Researcher: The target is a bacterial PII-like signaling protein: MRVQGKGKLIKIYISESHKYKSKPLHHVIVERAKKEDMAGITVYRGIEGFGMDHHIHSTHILTLSDDLPLVLEIVDAAEKIDHFLCCLDELMKEGLVMIVDDVNIIKYLK

The starting design is a nanobody: QVQLQESGGGLVQAGGSLRLSCAASGSISDARGVGWYRQAPGKQREFVAISGKEATTYAGSVKGRFTISRDNAKNTVYLQMNSLEPEDTAVYYCNVVIDVLSYWGQGTQVTVSA

Computed backbone of the complex, before any changes:
């Protein structure tokens, strides 16, 4: 069985070094998404990249930094995403959020 | 399909209170979110309050004055609105999200006079 709806996709760009109240920010965001009953969330770790500091962060040769780029991805009904963006405002001090509107969603149910 | 019907809107003087109701035609116990939005003339629809399974969030402009609640046995969502201001004048819409499906009511007019 499947259900079909319209929604939004967000991608949240942060780094491993970002914290919220002494916890890794990505973990706090994942816990908040679970608390808000979001449809799901996935954390991807980048192997190389840079942001506003213009320093390249990489897993290859000689990186001593745990400041690798992370991308968190959520797809859900538009209203759930809009609500979660308010939650992110409480958690995010820096970073980038990309919002994609008008996403078609198909969810398969057992 | 779930159909939603709002009621309880009307005219009230500033400082007054209203309680909005939203009756659902089916079960809302599995809803991933129930909420209220509003739209004033010439403005975009804006978030007012949403209640998920664990947490409730309010728009900053209504926090402390409005309270969302629900009665799953009656398949009804409520919005208690206190200390109303003229800026709260809008059509208020009920919203329920089940899985990835978003359901909306037709709206109820709230008018707050000075």

How does it sit on the target?

Modeller: All structures and binding outcomes here are computed, and none has been measured. Numbering is sequential along each chain. In CDR1, binder Arg32 forms a salt bridge with target Asp76 and hydrogen-bonds to the backbone of target Asp37. CDR2 lies against target Lys35, Asp37 and His83, while framework aromatics cover target Glu79, His83 and Cys86. CDR3 stretches from target Glu79 and Lys80, on a helix, to Ile105 and Lys107, on a strand.

Researcher: Which direction does predicted affinity move with Val100Ile?

Modeller: Upward, so this mutant becomes the current lead. In CDR3, valine rests against target Ile105 and Lys107. Isoleucine keeps both and reaches target Val3, as does binder Leu101. The extra carbon probably covers this nonpolar patch more fully.

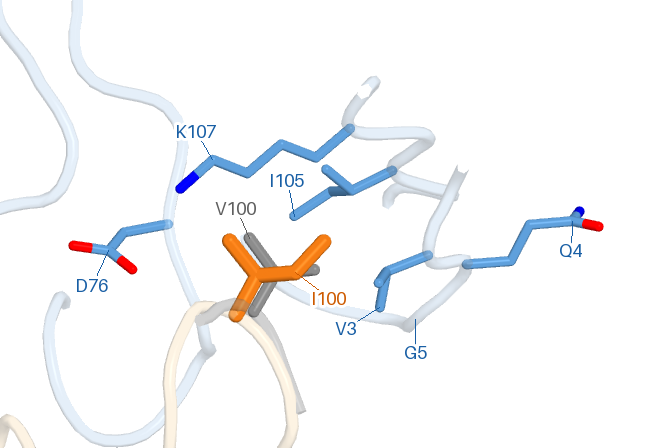
Val100Ile, with the old side chain gray, the new one orange, and target residues including Val3, Ile105 and Lys107 blue. Dashes in these pictures mark polar contacts in a single prediction; the text follows the consensus of the predictions, so the two can differ.

Researcher: Summarise the binding consequence of Asn95Gly.

Modeller: Enhanced binding is predicted, and the substitution is kept. Asparagine at the base of CDR3 touches target Glu79, whereas glycine has no steady contact. Binder Tyr37 gains a hydrogen bond to target Asp82, and binder Ile50 reaches Glu79. Removing the side chain may let the target helix settle closer.

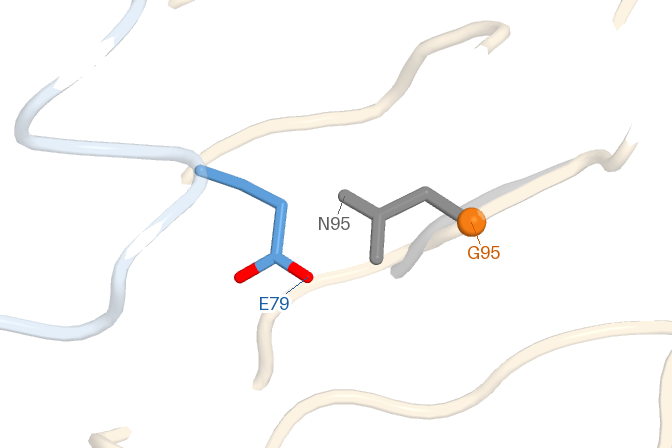
Asn95Gly beside target Glu79.

Researcher: Assume Asp99Trp is introduced. Is binding predicted to drop?

Modeller: Yes, sharply, so Asp99 stays. Its salt bridge from CDR3 to target Lys107 gives way to tryptophan lying against Lys107 and Leu109. A bulky ring seems a poor substitute for a compact polar partner to the lysine.

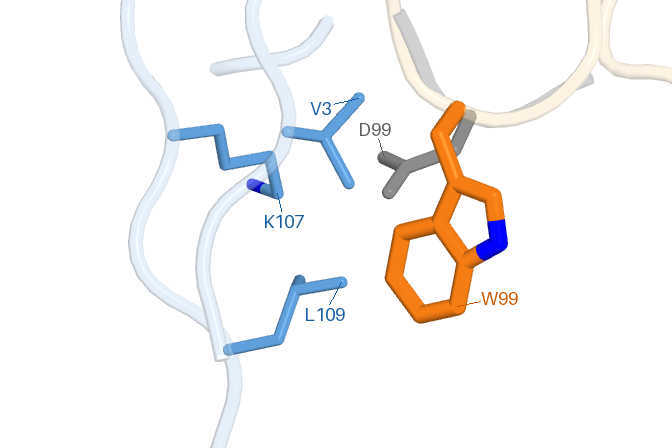
Asp99Trp with target Val3, Lys107 and Leu109.

Researcher: Say what Gly52Asn does to the interaction.

Modeller: It greatly loosens the modelled interaction and is dropped. This CDR2 glycine only grazes target Glu36 and His83. Asparagine adds a hydrogen bond to the Glu36 backbone, but binder Tyr37 loses its bond to target Asp82, and binder Ile50 leaves target Glu79. Making room for a side chain apparently shifts the wider interface.

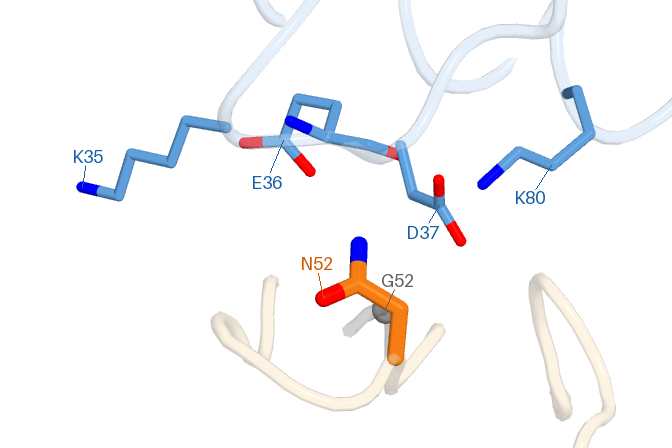
Gly52Asn near target Lys35, Glu36, Asp37 and Lys80, with the old binder laid onto the new pose.

Researcher: Is the mutant with Ala55Leu, Gly95Asn and Ile100Val worse at binding than the current lead?

Modeller: Yes, it is predicted to be worse, so the lead stands. In CDR2, Leu55 meets target Lys35, in place of alanine's backbone hydrogen bond to target Glu36. The other substitutions undo the earlier gains, and the contact with target Val3 and bond to target Asp82 disappear. Those reversions could explain the decline, leaving leucine's own effect unknown.

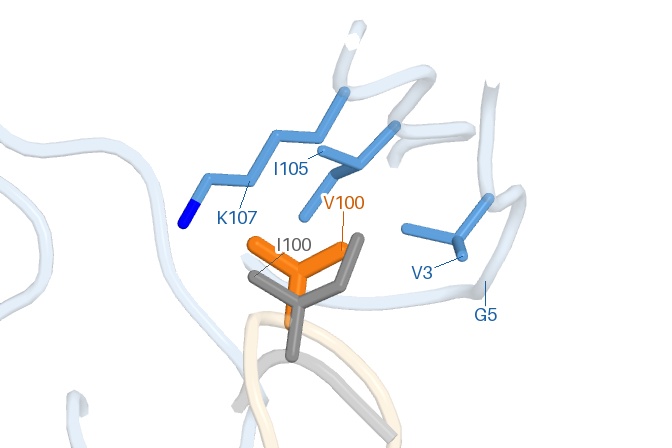
Ile100Val with target Val3, Ile105 and Lys107.

Researcher: Which way does affinity move with Gly52Leu?

Modeller: Steeply downward in the prediction, so glycine stays. The mutant cannot be placed reliably, so its contacts are unknown. Since polar asparagine and nonpolar leucine both fare badly, space beside target Glu36 and His83 is the likely constraint.

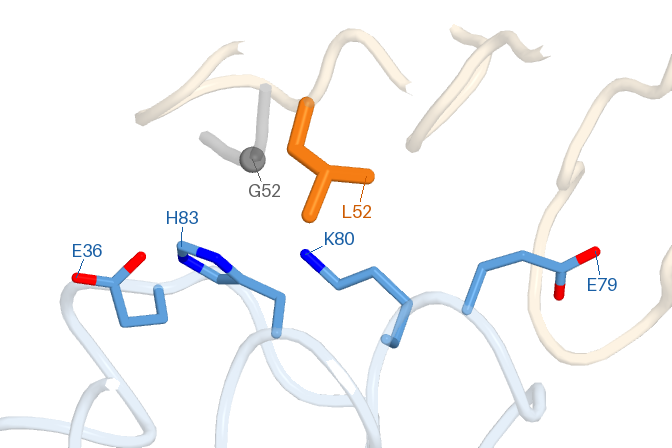
Gly52Leu among target Glu36, Glu79, Lys80 and His83.

Researcher: Sum up the consequence of Asp99Tyr.

Modeller: Much reduced predicted binding, and the lead is unchanged. Tyrosine removes the charge that pairs with target Lys107, and no dependable arrangement emerges. Taken with tryptophan, it suggests that large aromatics do not suit this position.

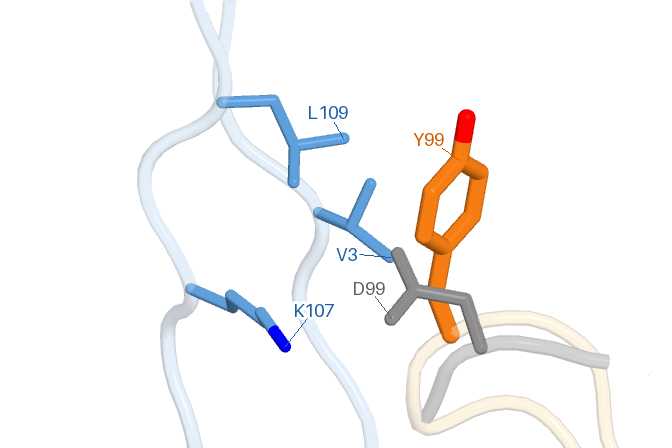
Asp99Tyr with target Val3, Lys107 and Leu109.

Researcher: Suppose Ala55Arg, Val97Pro and Ser102Gly come together. Is binding expected to drop?

Modeller: Yes, severely, and none is kept. In the current lead, Ala55 bonds through its backbone to target Glu36, Val97 nestles against target Ala77, Glu79 and Lys80, and Ser102 hydrogen-bonds to Glu79. The mutant's placement is uncertain. Arginine could crowd CDR2, and proline or glycine could reshape CDR3, but their effects cannot be separated.

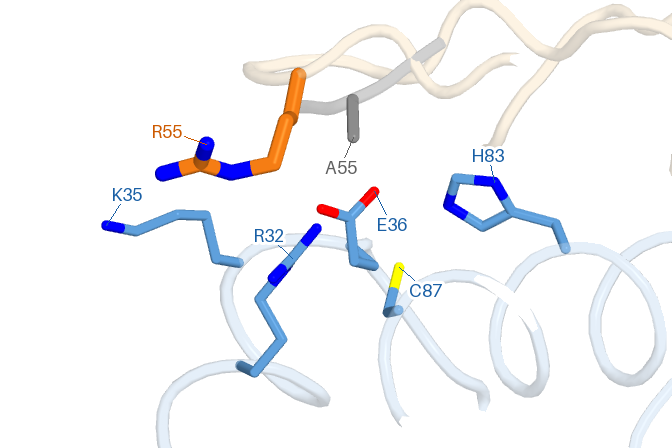
Ala55Arg near target Arg32, Lys35, Glu36 and His83.

Researcher: What do Glu54Ala, Ala55Ser and Leu101Val do to the interaction?

Modeller: They tighten the predicted interaction, and all three join the current lead. Ser55 hydrogen-bonds to the target's Arg32, Glu36 and His83, a polar cluster suited to a hydroxyl that can both donate and accept. Ala54 retains contact with target Lys35 and the backbone bond to Glu36, while removing a negative charge near that glutamate. Binder position 101 only skims the target before and after. Serine is a plausible contributor, though no mutant isolates it.

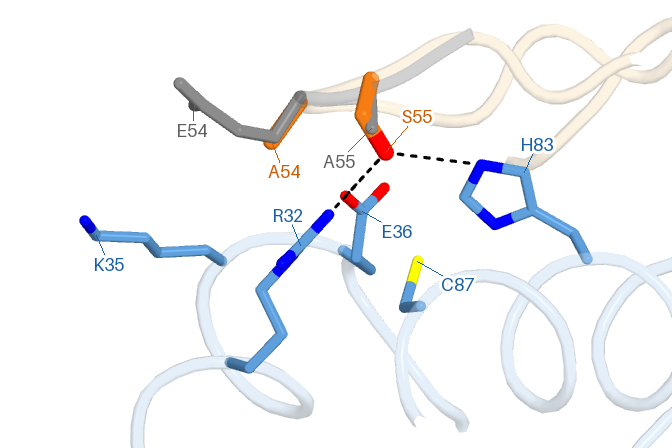
Ala55Ser and Glu54Ala with target Arg32, Lys35, Glu36 and His83.

Researcher: Is Asp99Asn worse at binding than the current lead?

Modeller: No, it is predicted to be about equivalent, and Asp99 remains. A hydrogen bond replaces the salt bridge with target Lys107. The charge therefore seems dispensable when a similarly sized polar group takes its place.

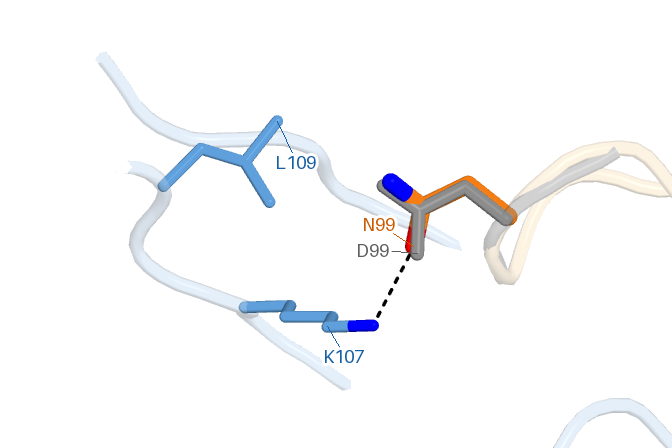
Asp99Asn beside target Lys107 and Leu109.

Researcher: Where does affinity go with Gly52Leu, Ala54Phe and Ile100Gly?

Modeller: Far downward, as computed, so the lead holds. There is no trustworthy structure to read. Gly100 lacks the side chain that covers target Val3, Ile105 and Lys107, and Phe54 adds bulk where alanine meets target Lys35. Gly52Leu is already very damaging alone, so the others' share is unclear.

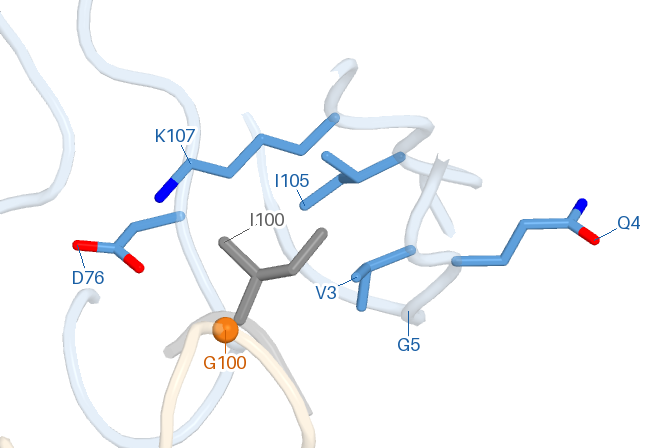
Ile100Gly near target Val3, Ile105 and Lys107, with the mutant laid onto the earlier design's pose.

Researcher: Summarise the effect of Arg32Gln, Ile50His and Gly52His.

Modeller: Greatly reduced binding is predicted, and the mutant is set aside. Binder Gln32 still touches target Lys80 but lacks arginine's bonds to target Asp76 and Asp37. In CDR2, His50 keeps target Glu79 and His83 but loses Asp82. His52 and binder Lys53 form new bonds to target Asp37, which apparently cannot offset the lost contacts and possible crowding. No single substitution can be blamed.

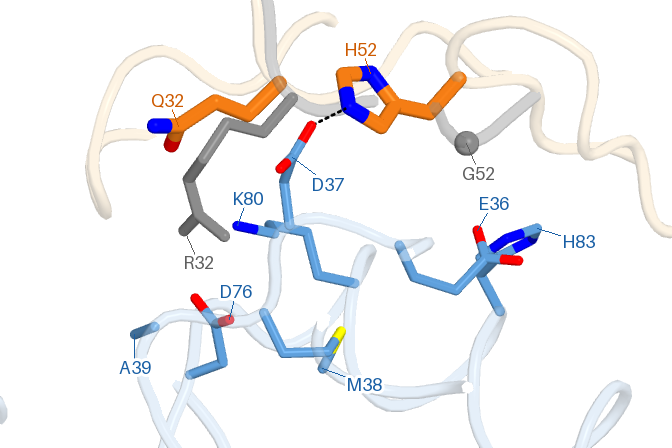
Arg32Gln and Gly52His with target Glu36, Asp37, Asp76 and Lys80.

Researcher: Assume Arg32Lys, Ile100Val and Ser102Pro are introduced. Is binding predicted to fall?

Modeller: Yes, a long way, so none carries forward. The new contacts are unresolved. Lysine keeps the charge but lacks arginine's branched head, which may be needed to span target Asp37 and Asp76. Valine shortens the reach toward target Val3, and proline removes the hydroxyl that bonds to target Glu79. Any of these could contribute.

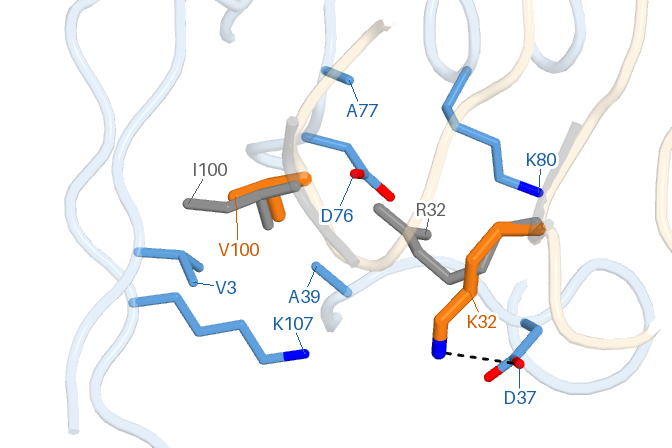
Ile100Val and Arg32Lys with target Val3, Asp37, Asp76 and Lys107.

Researcher: Say what Ser102Asp does to the interaction.

Modeller: It tightens the modelled interaction and enters the current lead. Serine hydrogen-bonds to target Glu79, while aspartate sits against target Ala77 and Ala78 and bonds to the backbone of Ala78 and Glu79. Those two begin a helix, where exposed amide groups welcome a negative charge. Such capping probably outweighs repulsion from the Glu79 side chain. Binder Gly35 also gains a backbone bond to Glu79, although binder Trp104 loses contact with it.

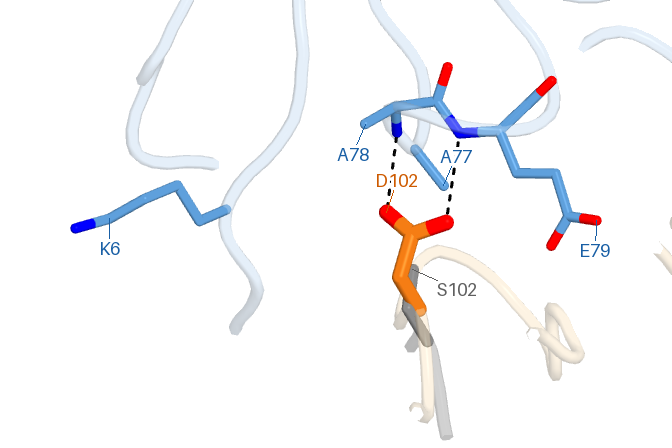
Ser102Asp with target Lys6, Ala77, Ala78 and Glu79.

Researcher: Does the mutant with Lys53Arg, Ser55Leu and Gly95Asn bind worse than the current lead?

Modeller: Yes, far worse by prediction, and it is not kept. Its position on the target is unclear. Leucine cannot reproduce serine's side-chain hydrogen bonds, and Asn95 restores a side chain whose removal helps. Whether arginine could match binder Lys53 against target Glu36 and Asp37 remains open.

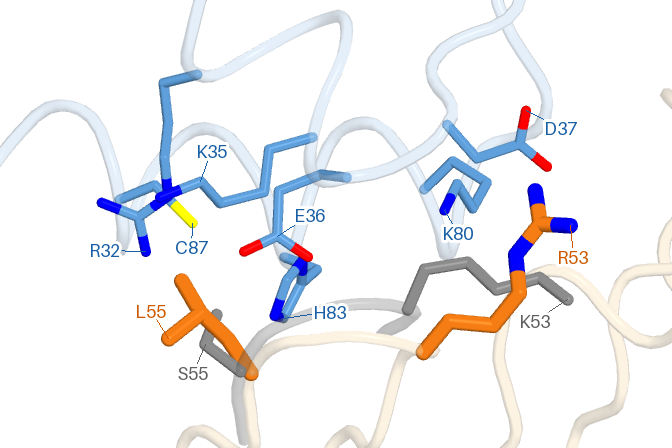
Ser55Leu and Lys53Arg near target Arg32, Glu36, Asp37 and His83, with the mutant laid onto the earlier design's pose.

Researcher: Which direction does affinity move with Val34Thr?

Modeller: Nowhere much; predicted affinity stays put, and Val34 remains. Both side chains at this CDR1 position merely brush target Glu79. They have similar shapes, and the added hydroxyl finds no steady partner on the target.

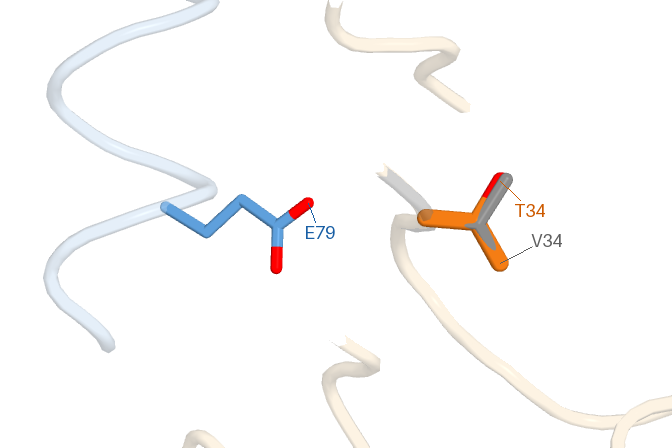
Val34Thr beside target Glu79.

Researcher: What is the binding consequence of Ile50Leu, Ser55Gly and Asp102Ile?

Modeller: Much weaker predicted binding, leaving the lead as it is. No reliable complex emerges. Gly55 and Ile102 lack the polar groups that engage the target's Glu36 region and helix start, respectively, while Leu50 changes the shape facing target Glu79, Asp82 and His83. Lost hydrogen bonds are a reasonable explanation, though unproven.

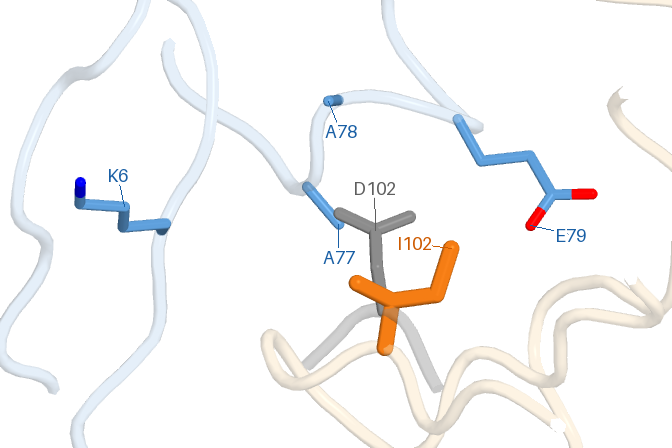
Asp102Ile with target Lys6, Ala77, Ala78 and Glu79.

Researcher: With Arg32Tyr, Ser55Leu and Gly95Lys, is binding predicted to drop?

Modeller: Yes, heavily, so the mutant is discarded. Its geometry is too uncertain to interpret. It removes the charged partner of target Asp37 and Asp76, deletes the hydroxyl at binder position 55, and puts a long side chain near target Glu79, where room may be scarce. The individual costs are unknown.

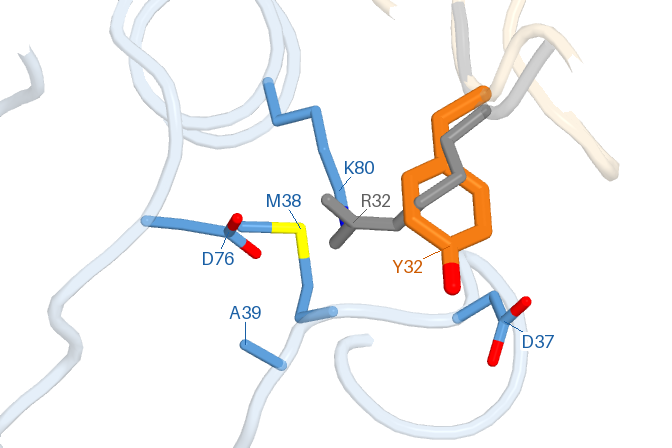
Arg32Tyr with target Asp37, Ala39, Asp76 and Lys80.

Researcher: What does Asp102Arg do to the interaction?

Modeller: It is predicted to loosen it greatly, so Asp102 stays. Arginine forms a salt bridge with target Glu79 but gives up the bonds to the backbone of target Ala78 and Glu79, and binder Gly35 loses its bond too. Capping the helix appears to matter more than pairing with the glutamate's charge.

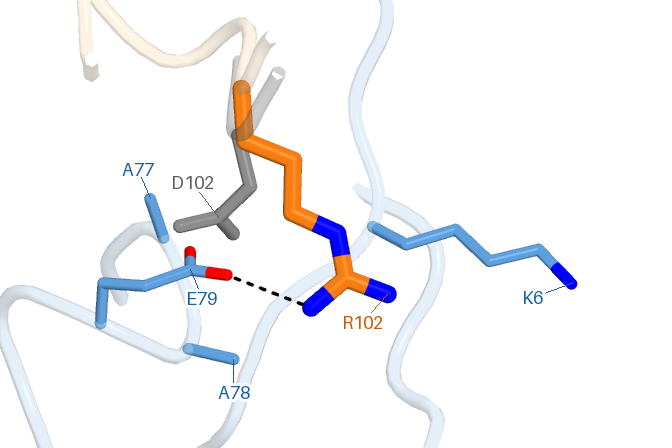
Asp102Arg with target Lys6, Ala77, Ala78 and Glu79.

Researcher: Which design is best overall?

Modeller: The one carrying Glu54Ala, Ala55Ser, Asn95Gly, Val100Ile, Leu101Val and Ser102Asp. It is predicted to bind far better than the start, with a confidently modelled interface. Its sequence is: QVQLQESGGGLVQAGGSLRLSCAASGSISDARGVGWYRQAPGKQREFVAISGKASTTYAGSVKGRFTISRDNAKNTVYLQMNSLEPEDTAVYYCGVVIDIVDYWGQGTQVTVSA

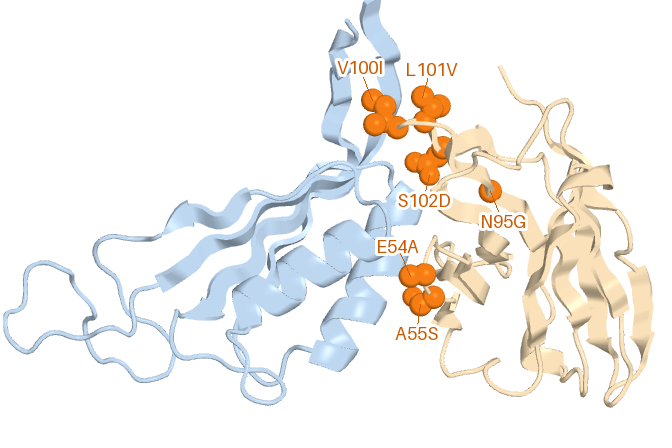
The whole final complex, with the target pale blue, the binder pale orange, and side chains that differ from the start as orange spheres.

Researcher: What does this target want from a binder?

Modeller: The predictions favor aspartate at binder position 102 to cap the target helix at Ala78 and Glu79, and isoleucine at 100 to cover target Val3, Ile105 and Lys107. They favor a compact polar residue at 99, aspartate or asparagine, facing Lys107, and glycine at 52 and 95, probably to allow a close approach. Single substitutions support each of these.

Less directly, contacts and combined mutants favor binder Arg32 between target Asp37 and Asp76, and binder Ser55 among target Arg32, Glu36 and His83. Binder Tyr37, Phe47, Ile50, Thr57 and Val97 supply the surface that lies along the target helix.

The predictions argue against added bulk at binder position 52, large aromatics at 99 and arginine at 102. A new hydrogen bond or salt bridge can be a poor trade here when it displaces the contacts around it.